Target, a MafI family immunity protein: MDWDELNGKLRGVVLEVAHLLLPAEVQDIWEYIDYDEPGLAFETLCTQLHEHDSVVSADTVGRLREVGSAMDLEPRQWQILRVSN

Starting binder, a nanobody: QVQLQESGGGLVQPGGSLRLSCAASGSTDGIFLMGWYRQPPGKQREWVATISYDGTTAYADSVKGRFAISRDNAKNTVYLQMNDLKPEDTAVYYCNAWSGIDESWGQGTQVTVSS

Predicted structure:
Amino acid sequence: MDWDELNGKLRGVVLEVAHLLLPAEVQDIWEYIDYDEPGLAFETLCTQLHEHDSVVSADTVGRLREVGSAMDLEPRQWQILRVSN
Amino acid sequence: QVQLQESGGGLVQPGGSLRLSCAASGSTDGIFLMGWYRQPPGKQREWVATISYDGTTAYADSVKGRFAISRDNAKNTVYLQMNDLKPEDTAVYYCNAWSGIDESWGQGTQVTVSS
């Protein structure tokens, strides 16, 4: 997965779950991607979803796993999220 | 402040199509996300689709492949093309915009899909 593909997938997942977050949180995450901090963006996204006790779809967790794994990030970041059936 | 006005709702048969429009006015320069939500009869409002200022889109699983969100930045207008409509798509559709920390909502437009 190259940089452009990674960033595109990360932005897509952010938009999929934006409705579960506060506007300011989403803007901060989006700016991290804009300033070439995709690892911080991903970590912040997962942390905020967890703090809000958000429920995400299995497909959404799958996309988070794909992106997080491509960046060699700790699996616990997405594994702690609540998944809808 | 941002004001949002939806249009394009109506009555359609299953399998039909509608195109919703949402025009933004007011302090629109700071809008970074616009989206569509819907409230089915007797149910809570649910997310449908979002588009960012750079054109990235996302859709709820229930509408993927059938709905397409797009925008015209020159007109500050977002569209929702709804194809292959089903009775479960019946709802009031609301437009939403995020500008900084502010969130704005339209008044809604009724979509009814009836066999």

The site was a mostly helical face of the target, with a hydrophobic stretch (L15, A18, L22, P23, V26, W30) bordered by charged residues, including R11, E16, D28, E31 and D34. The binder's CDR2 lay against target R11, L15 and W30, its CDR1 against L15, V26 and Q27, and its CDR3 against the turn around P23. Framework residues met target E16 and H19. Numbering runs sequentially along each chain rather than following an antibody scheme.

All structures and binding effects were computed with a model, and none was measured. Each trial was compared with the reference, the best design up to that point.

The first trial, T56D in CDR2, left predicted affinity about the same. Threonine had packed against target R11, L15 and W30, whereas aspartate kept only L15 and formed no salt bridge with R11. The hydrogen bond from binder Y53 to target D34 and the salt bridge from binder D54 to target R11 also disappeared, which suggested that these links contributed little.

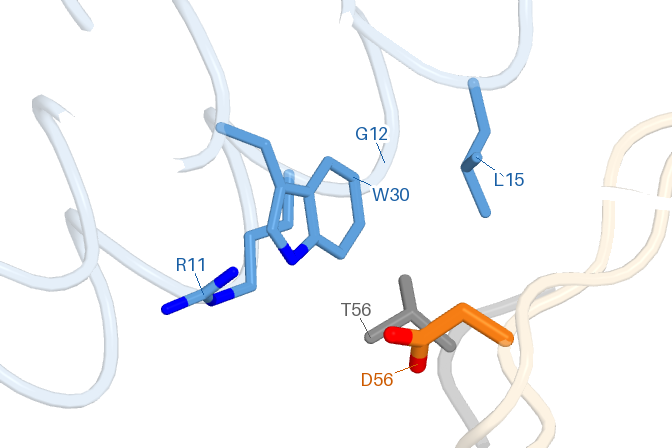
T56D near target R11, L15 and W30, with the old side chain in gray, the new one in orange and target residues in blue. Dashes in these pictures mark polar contacts in a single prediction; the text follows the consensus of the predictions, so the two can differ.

S52K/G100R came out behind in the prediction. In CDR2, the small serine had fitted against target L15 and W30, while lysine left L15 and reached a salt bridge with D34. In CDR3, arginine replaced a glycine that hardly met the target, adding hydrogen bonds to A24 and Q27 and a salt bridge with D28. However, the binder shifted, and its L33, Y37 and W47 gave up packing on target L15, H19 and E16 for other partners. The displacement may have outweighed the new bonds.

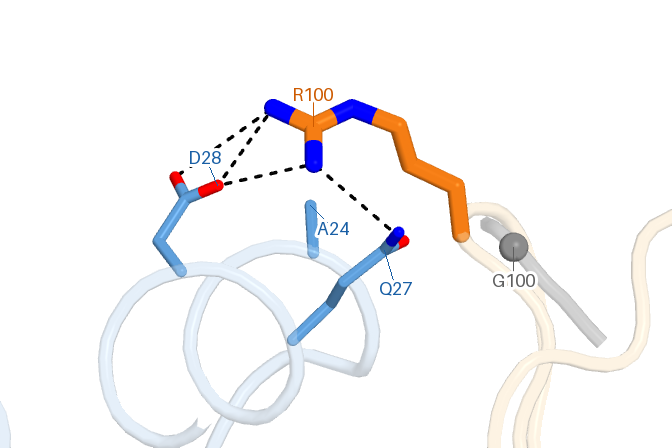
G100R beside target A24, Q27 and D28.

W98Y, in CDR3, was predicted to be tolerated, with no real gain. Tryptophan had covered target A18, L22, P23 and V26, and the smaller tyrosine retained P23 and V26. The full reach of the larger ring was apparently dispensable.

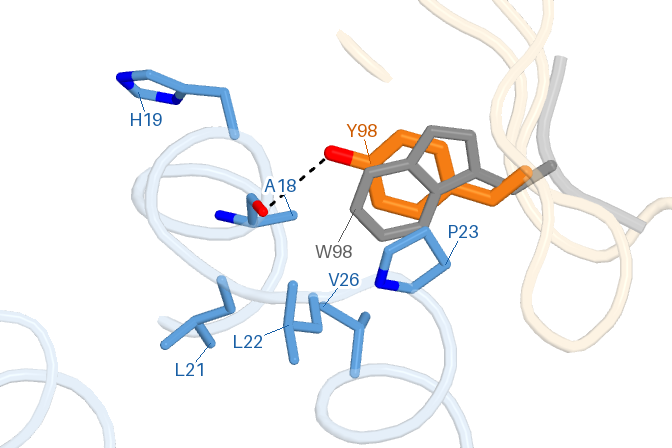
W98Y among target A18, L22, P23 and V26.

The predicted effect of T56R/S99R was positive, and this design became the reference. Binder R56 packed on target R11 and W30 but gave up L15, and its positive charge lay close to that of R11. In CDR3, neither serine nor arginine at 99 made a lasting contact. The polar links of binder Y53 and D54 were lost again. These contacts did not explain the gain. Added positive charge might have suited this acidic target, but neither substitution could be credited alone.

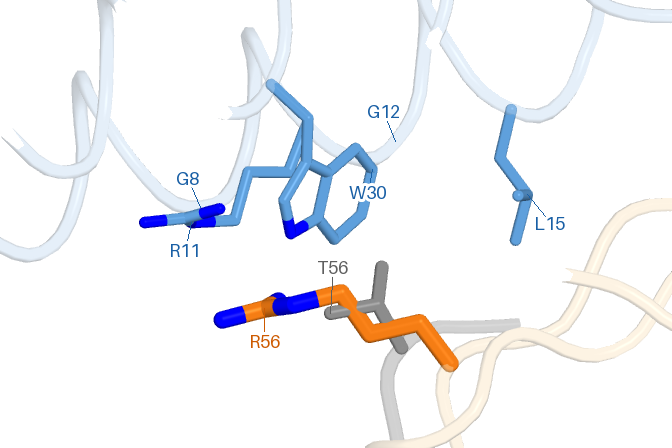
T56R near target R11, L15 and W30.

R56P/I101V lowered predicted affinity. Proline kept the contact with target W30 but lost R11, while valine in CDR3 packed on target A24 just as isoleucine had. The more visible change was at 56, where proline removed a charge and could have constrained the loop, although the two effects were not separated.

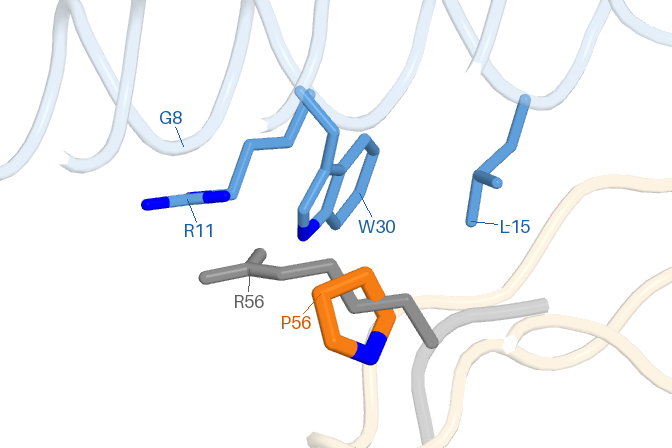
R56P beside target R11 and W30.

With F32I/W98V, the prediction was essentially unchanged, so the reference stood. Isoleucine in CDR1 preserved the phenylalanine's packing on target V26 and Q27. Valine at 98 kept only P23, and binder R56 lost W30, but binder L33 and E103 picked up target V26 and P23. The neighbors may have compensated for the smaller side chains.

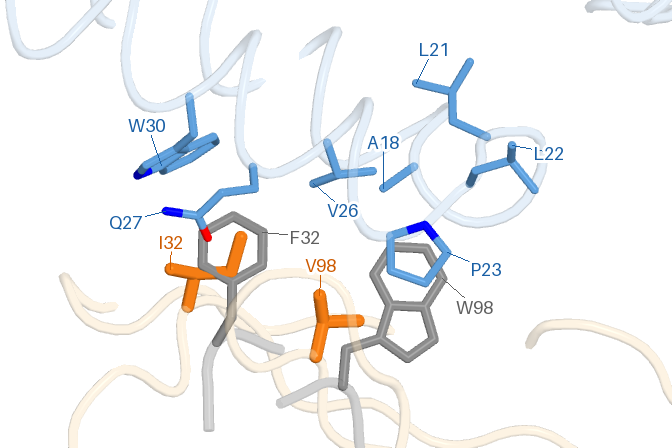
F32I/W98V near target A18, L22, P23, V26 and Q27.

L33H, in CDR1, was predicted to be severely damaging. Both side chains packed on target L15. Elsewhere, binder Y53 gained target W30 and binder W98 lost L22, changes too modest to account for the drop. A polar imidazole plausibly paid a price for burial against a hydrophobic surface that suited leucine.

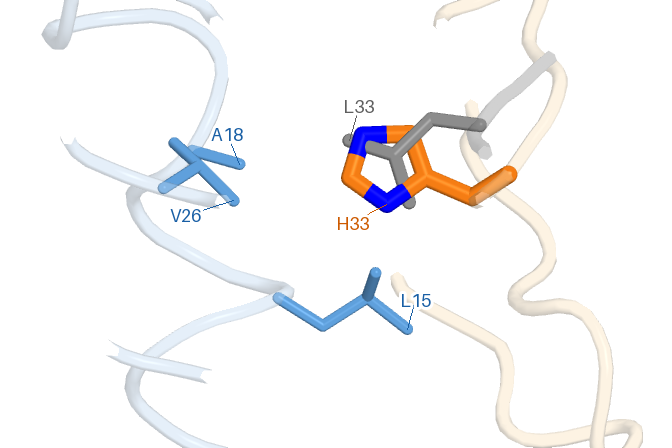
L33H facing target L15, A18 and V26.

A58L made the binder far less likely to bind, by the model. The CDR2 alanine had sat against target L15 and E16, and with leucine there the model could not place the binder reliably. No new contacts could be read, but the likely problem was too little room against the helix for a larger side chain.

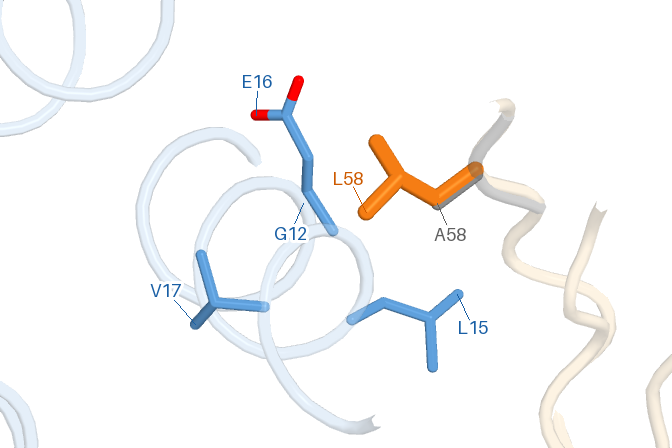
A58L laid onto the earlier design's pose, beside target G12, L15 and E16.

F32P/R56H fell far behind in the prediction. Phenylalanine had packed on target V26 and Q27, and arginine on R11 and W30, but the variant had no trustworthy binding orientation. Proline may have distorted CDR1, or histidine may have been a poor stand-in for arginine in CDR2.

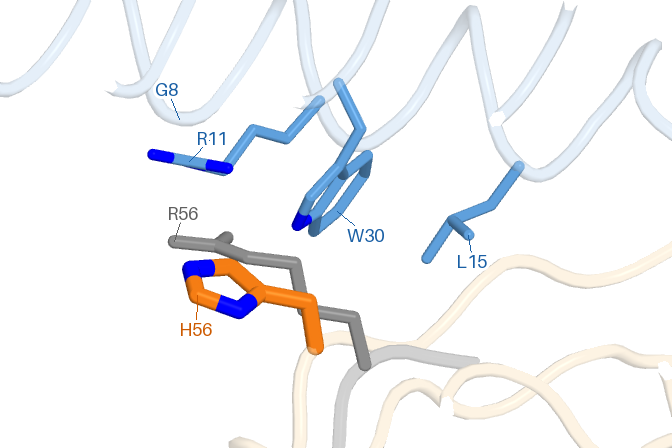
R56H near target R11 and W30.

G100R, this time alone, was predicted to be advantageous and gave the new reference. Where glycine had only grazed target P23 and Q27, arginine packed on A24, made a hydrogen bond involving backbone with Q27, and formed salt bridges with D28 and E31. Binder F32 also gained target P23. A long, positive side chain was a natural match for acidic residues one helical turn apart. The result pointed to S52K as the liability in the earlier pair, though the background had since changed.

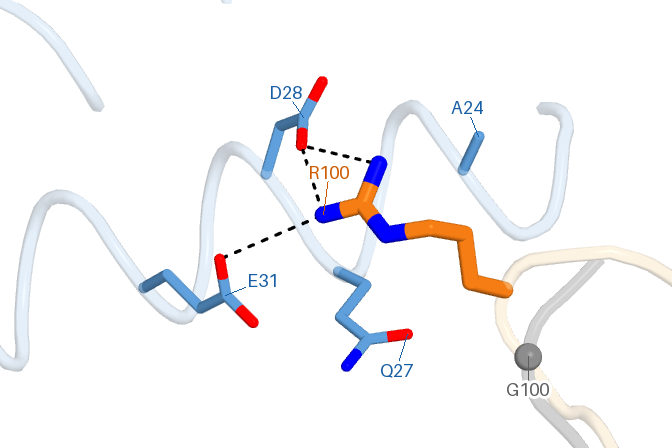
G100R with target A24, Q27, D28 and E31.

Predicted affinity was much lower with F32M. Methionine kept target V26 and Q27 but traded P23 for W30, and binder R100 lost its packing on target A24. These small changes did not fully explain so large a loss. Since isoleucine had been tolerated alongside W98V, shape or rigidity may have mattered more than aromaticity.

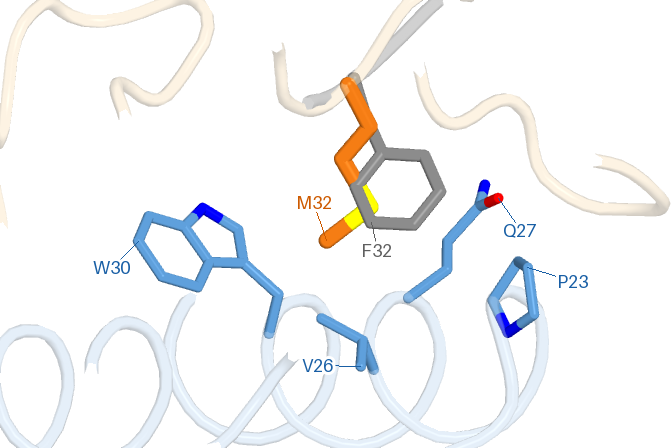
F32M among target P23, V26, Q27 and W30.

The predicted effect of E103L, in CDR3, was negative. Glutamate and leucine both merely brushed target P23, yet binder F32 lost P23 and binder W98 lost L22 and V26. The substitution probably acted indirectly, by altering how the loop presented its other residues.

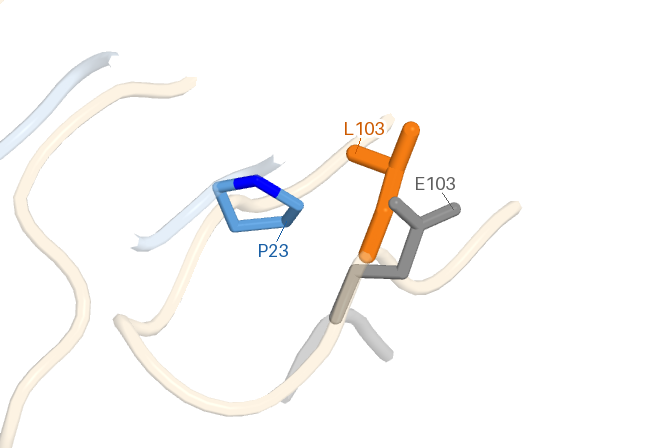
E103L near target P23.

T57A/W98R came out ahead in the prediction and replaced the reference. Position 57 in CDR2 stayed at the fringe of target L15. At 98, broad packing on target A18, H19, L22, P23 and V26 gave way to hydrogen bonds with the backbone of A18 and L21, with P23 packing retained. Binder R100 also gained a backbone-to-backbone hydrogen bond with target A24. Helix ends expose carbonyl oxygens that arginine is well equipped to bind, making W98R the likelier contributor, although it was not separated from T57A.

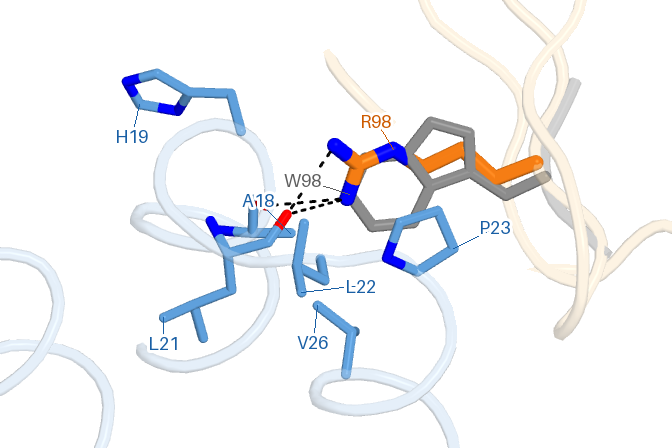
W98R beside target A18, L21, P23 and V26.

F32L/R98K was predicted to be damaging. Leucine kept target V26 and Q27 and added W30, while lysine lost the backbone hydrogen bonds and scarcely reached A18 and P23. Binder L33 gained packing, but the salt bridge from binder K64 to target E16 broke. Positive charge at 98 evidently did not reproduce arginine's bonds, though F32L could have shared in the loss.

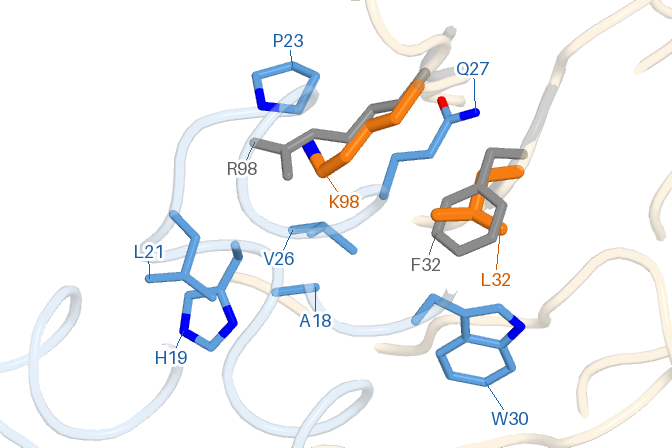
F32L/R98K near target A18, L21, P23, V26, Q27 and W30.

R98L alone also gave lower predicted affinity. Leucine packed on target P23 and V26, but its side chain could not hydrogen-bond to A18 or L21. Contacts rearranged elsewhere: binder L33 and T50 gained target L15 and binder D61 paired with target R63, while binder S52 lost L15 and A58 lost E16. This supported a real contribution from arginine at 98.

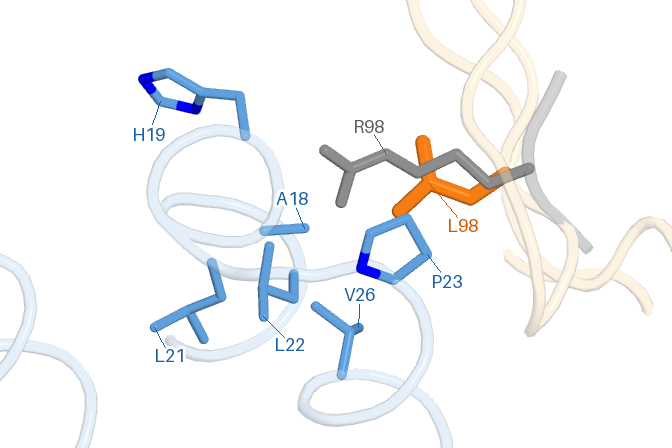
R98L among target A18, L21, P23 and V26.

D29S/R98M was neutral in the prediction, and the reference was kept. Position 29 in CDR1 had no persistent target contact with either side chain. Methionine gave up the backbone hydrogen bonds but packed on target A18 as well as P23 and V26, and the contacts around L15 rearranged much as with leucine. Its longer reach, or the removal of the aspartate's negative charge, may have offset the missing bonds.

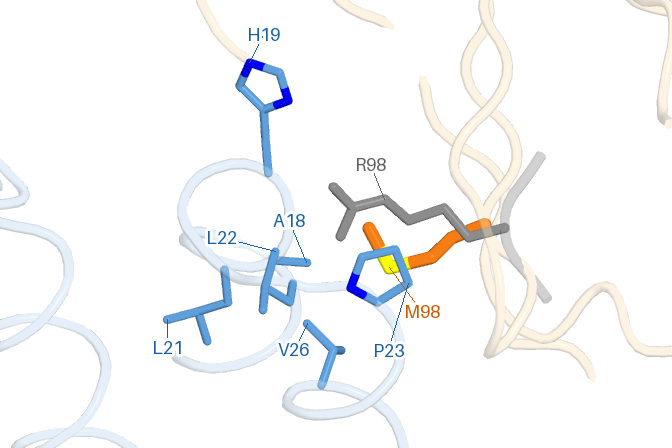
R98M among target A18, L21, P23 and V26.

The predicted effect of R56S/R100G was strongly negative. Serine lost target R11 and W30 and only skimmed L15. Glycine kept a backbone hydrogen bond to Q27 but lost the A24 contacts and the salt bridges with D28 and E31. New packing by binder I101 on target A24 and E103 on P23 did not make up the difference. The loss agreed with the earlier benefit of G100R, though R56S may have added to it.

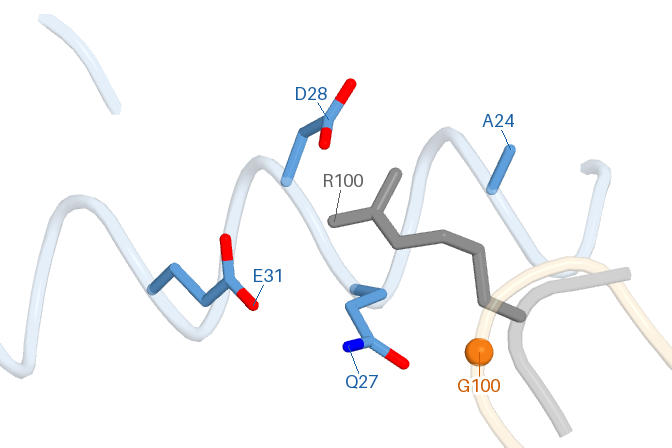
R100G beside target A24, Q27, D28 and E31.

The best design overall carried T56R/T57A/W98R/S99R/G100R. It was far ahead of the starting binder in the prediction, and its interface was modelled with confidence.

Final binder: QVQLQESGGGLVQPGGSLRLSCAASGSTDGIFLMGWYRQPPGKQREWVATISYDGRAAYADSVKGRFAISRDNAKNTVYLQMNDLKPEDTAVYYCNARRRIDESWGQGTQVTVSS

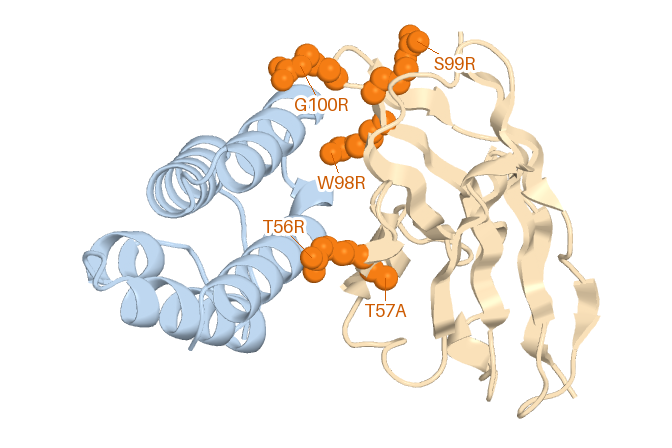
The final complex, with the target in pale blue, the binder in pale orange and side chains that differ from the start as orange spheres.

Against this target, the predictions favored arginine at binder position 100, paired with target D28 and E31, as the clearest single gain. At 98 they favored arginine bonding to the backbone of target A18 and L21, although methionine with D29S did about as well. Arginine at 56, against target R11 and W30, was worth keeping, but its benefit was never separated from that of R99. Around target L15 and V26, the model preferred small side chains at binder 52 and 58, leucine at 33 and phenylalanine at 32, with binder Y37, W47 and K64 holding target H19 and E16 throughout the best designs. The changes to avoid were bulk at 58, histidine at 33, methionine at 32, and leucine at 98 or 103. Lysine at 52 or 98 and proline at 32 or 56 were also suspect, though each was tried only in a pair.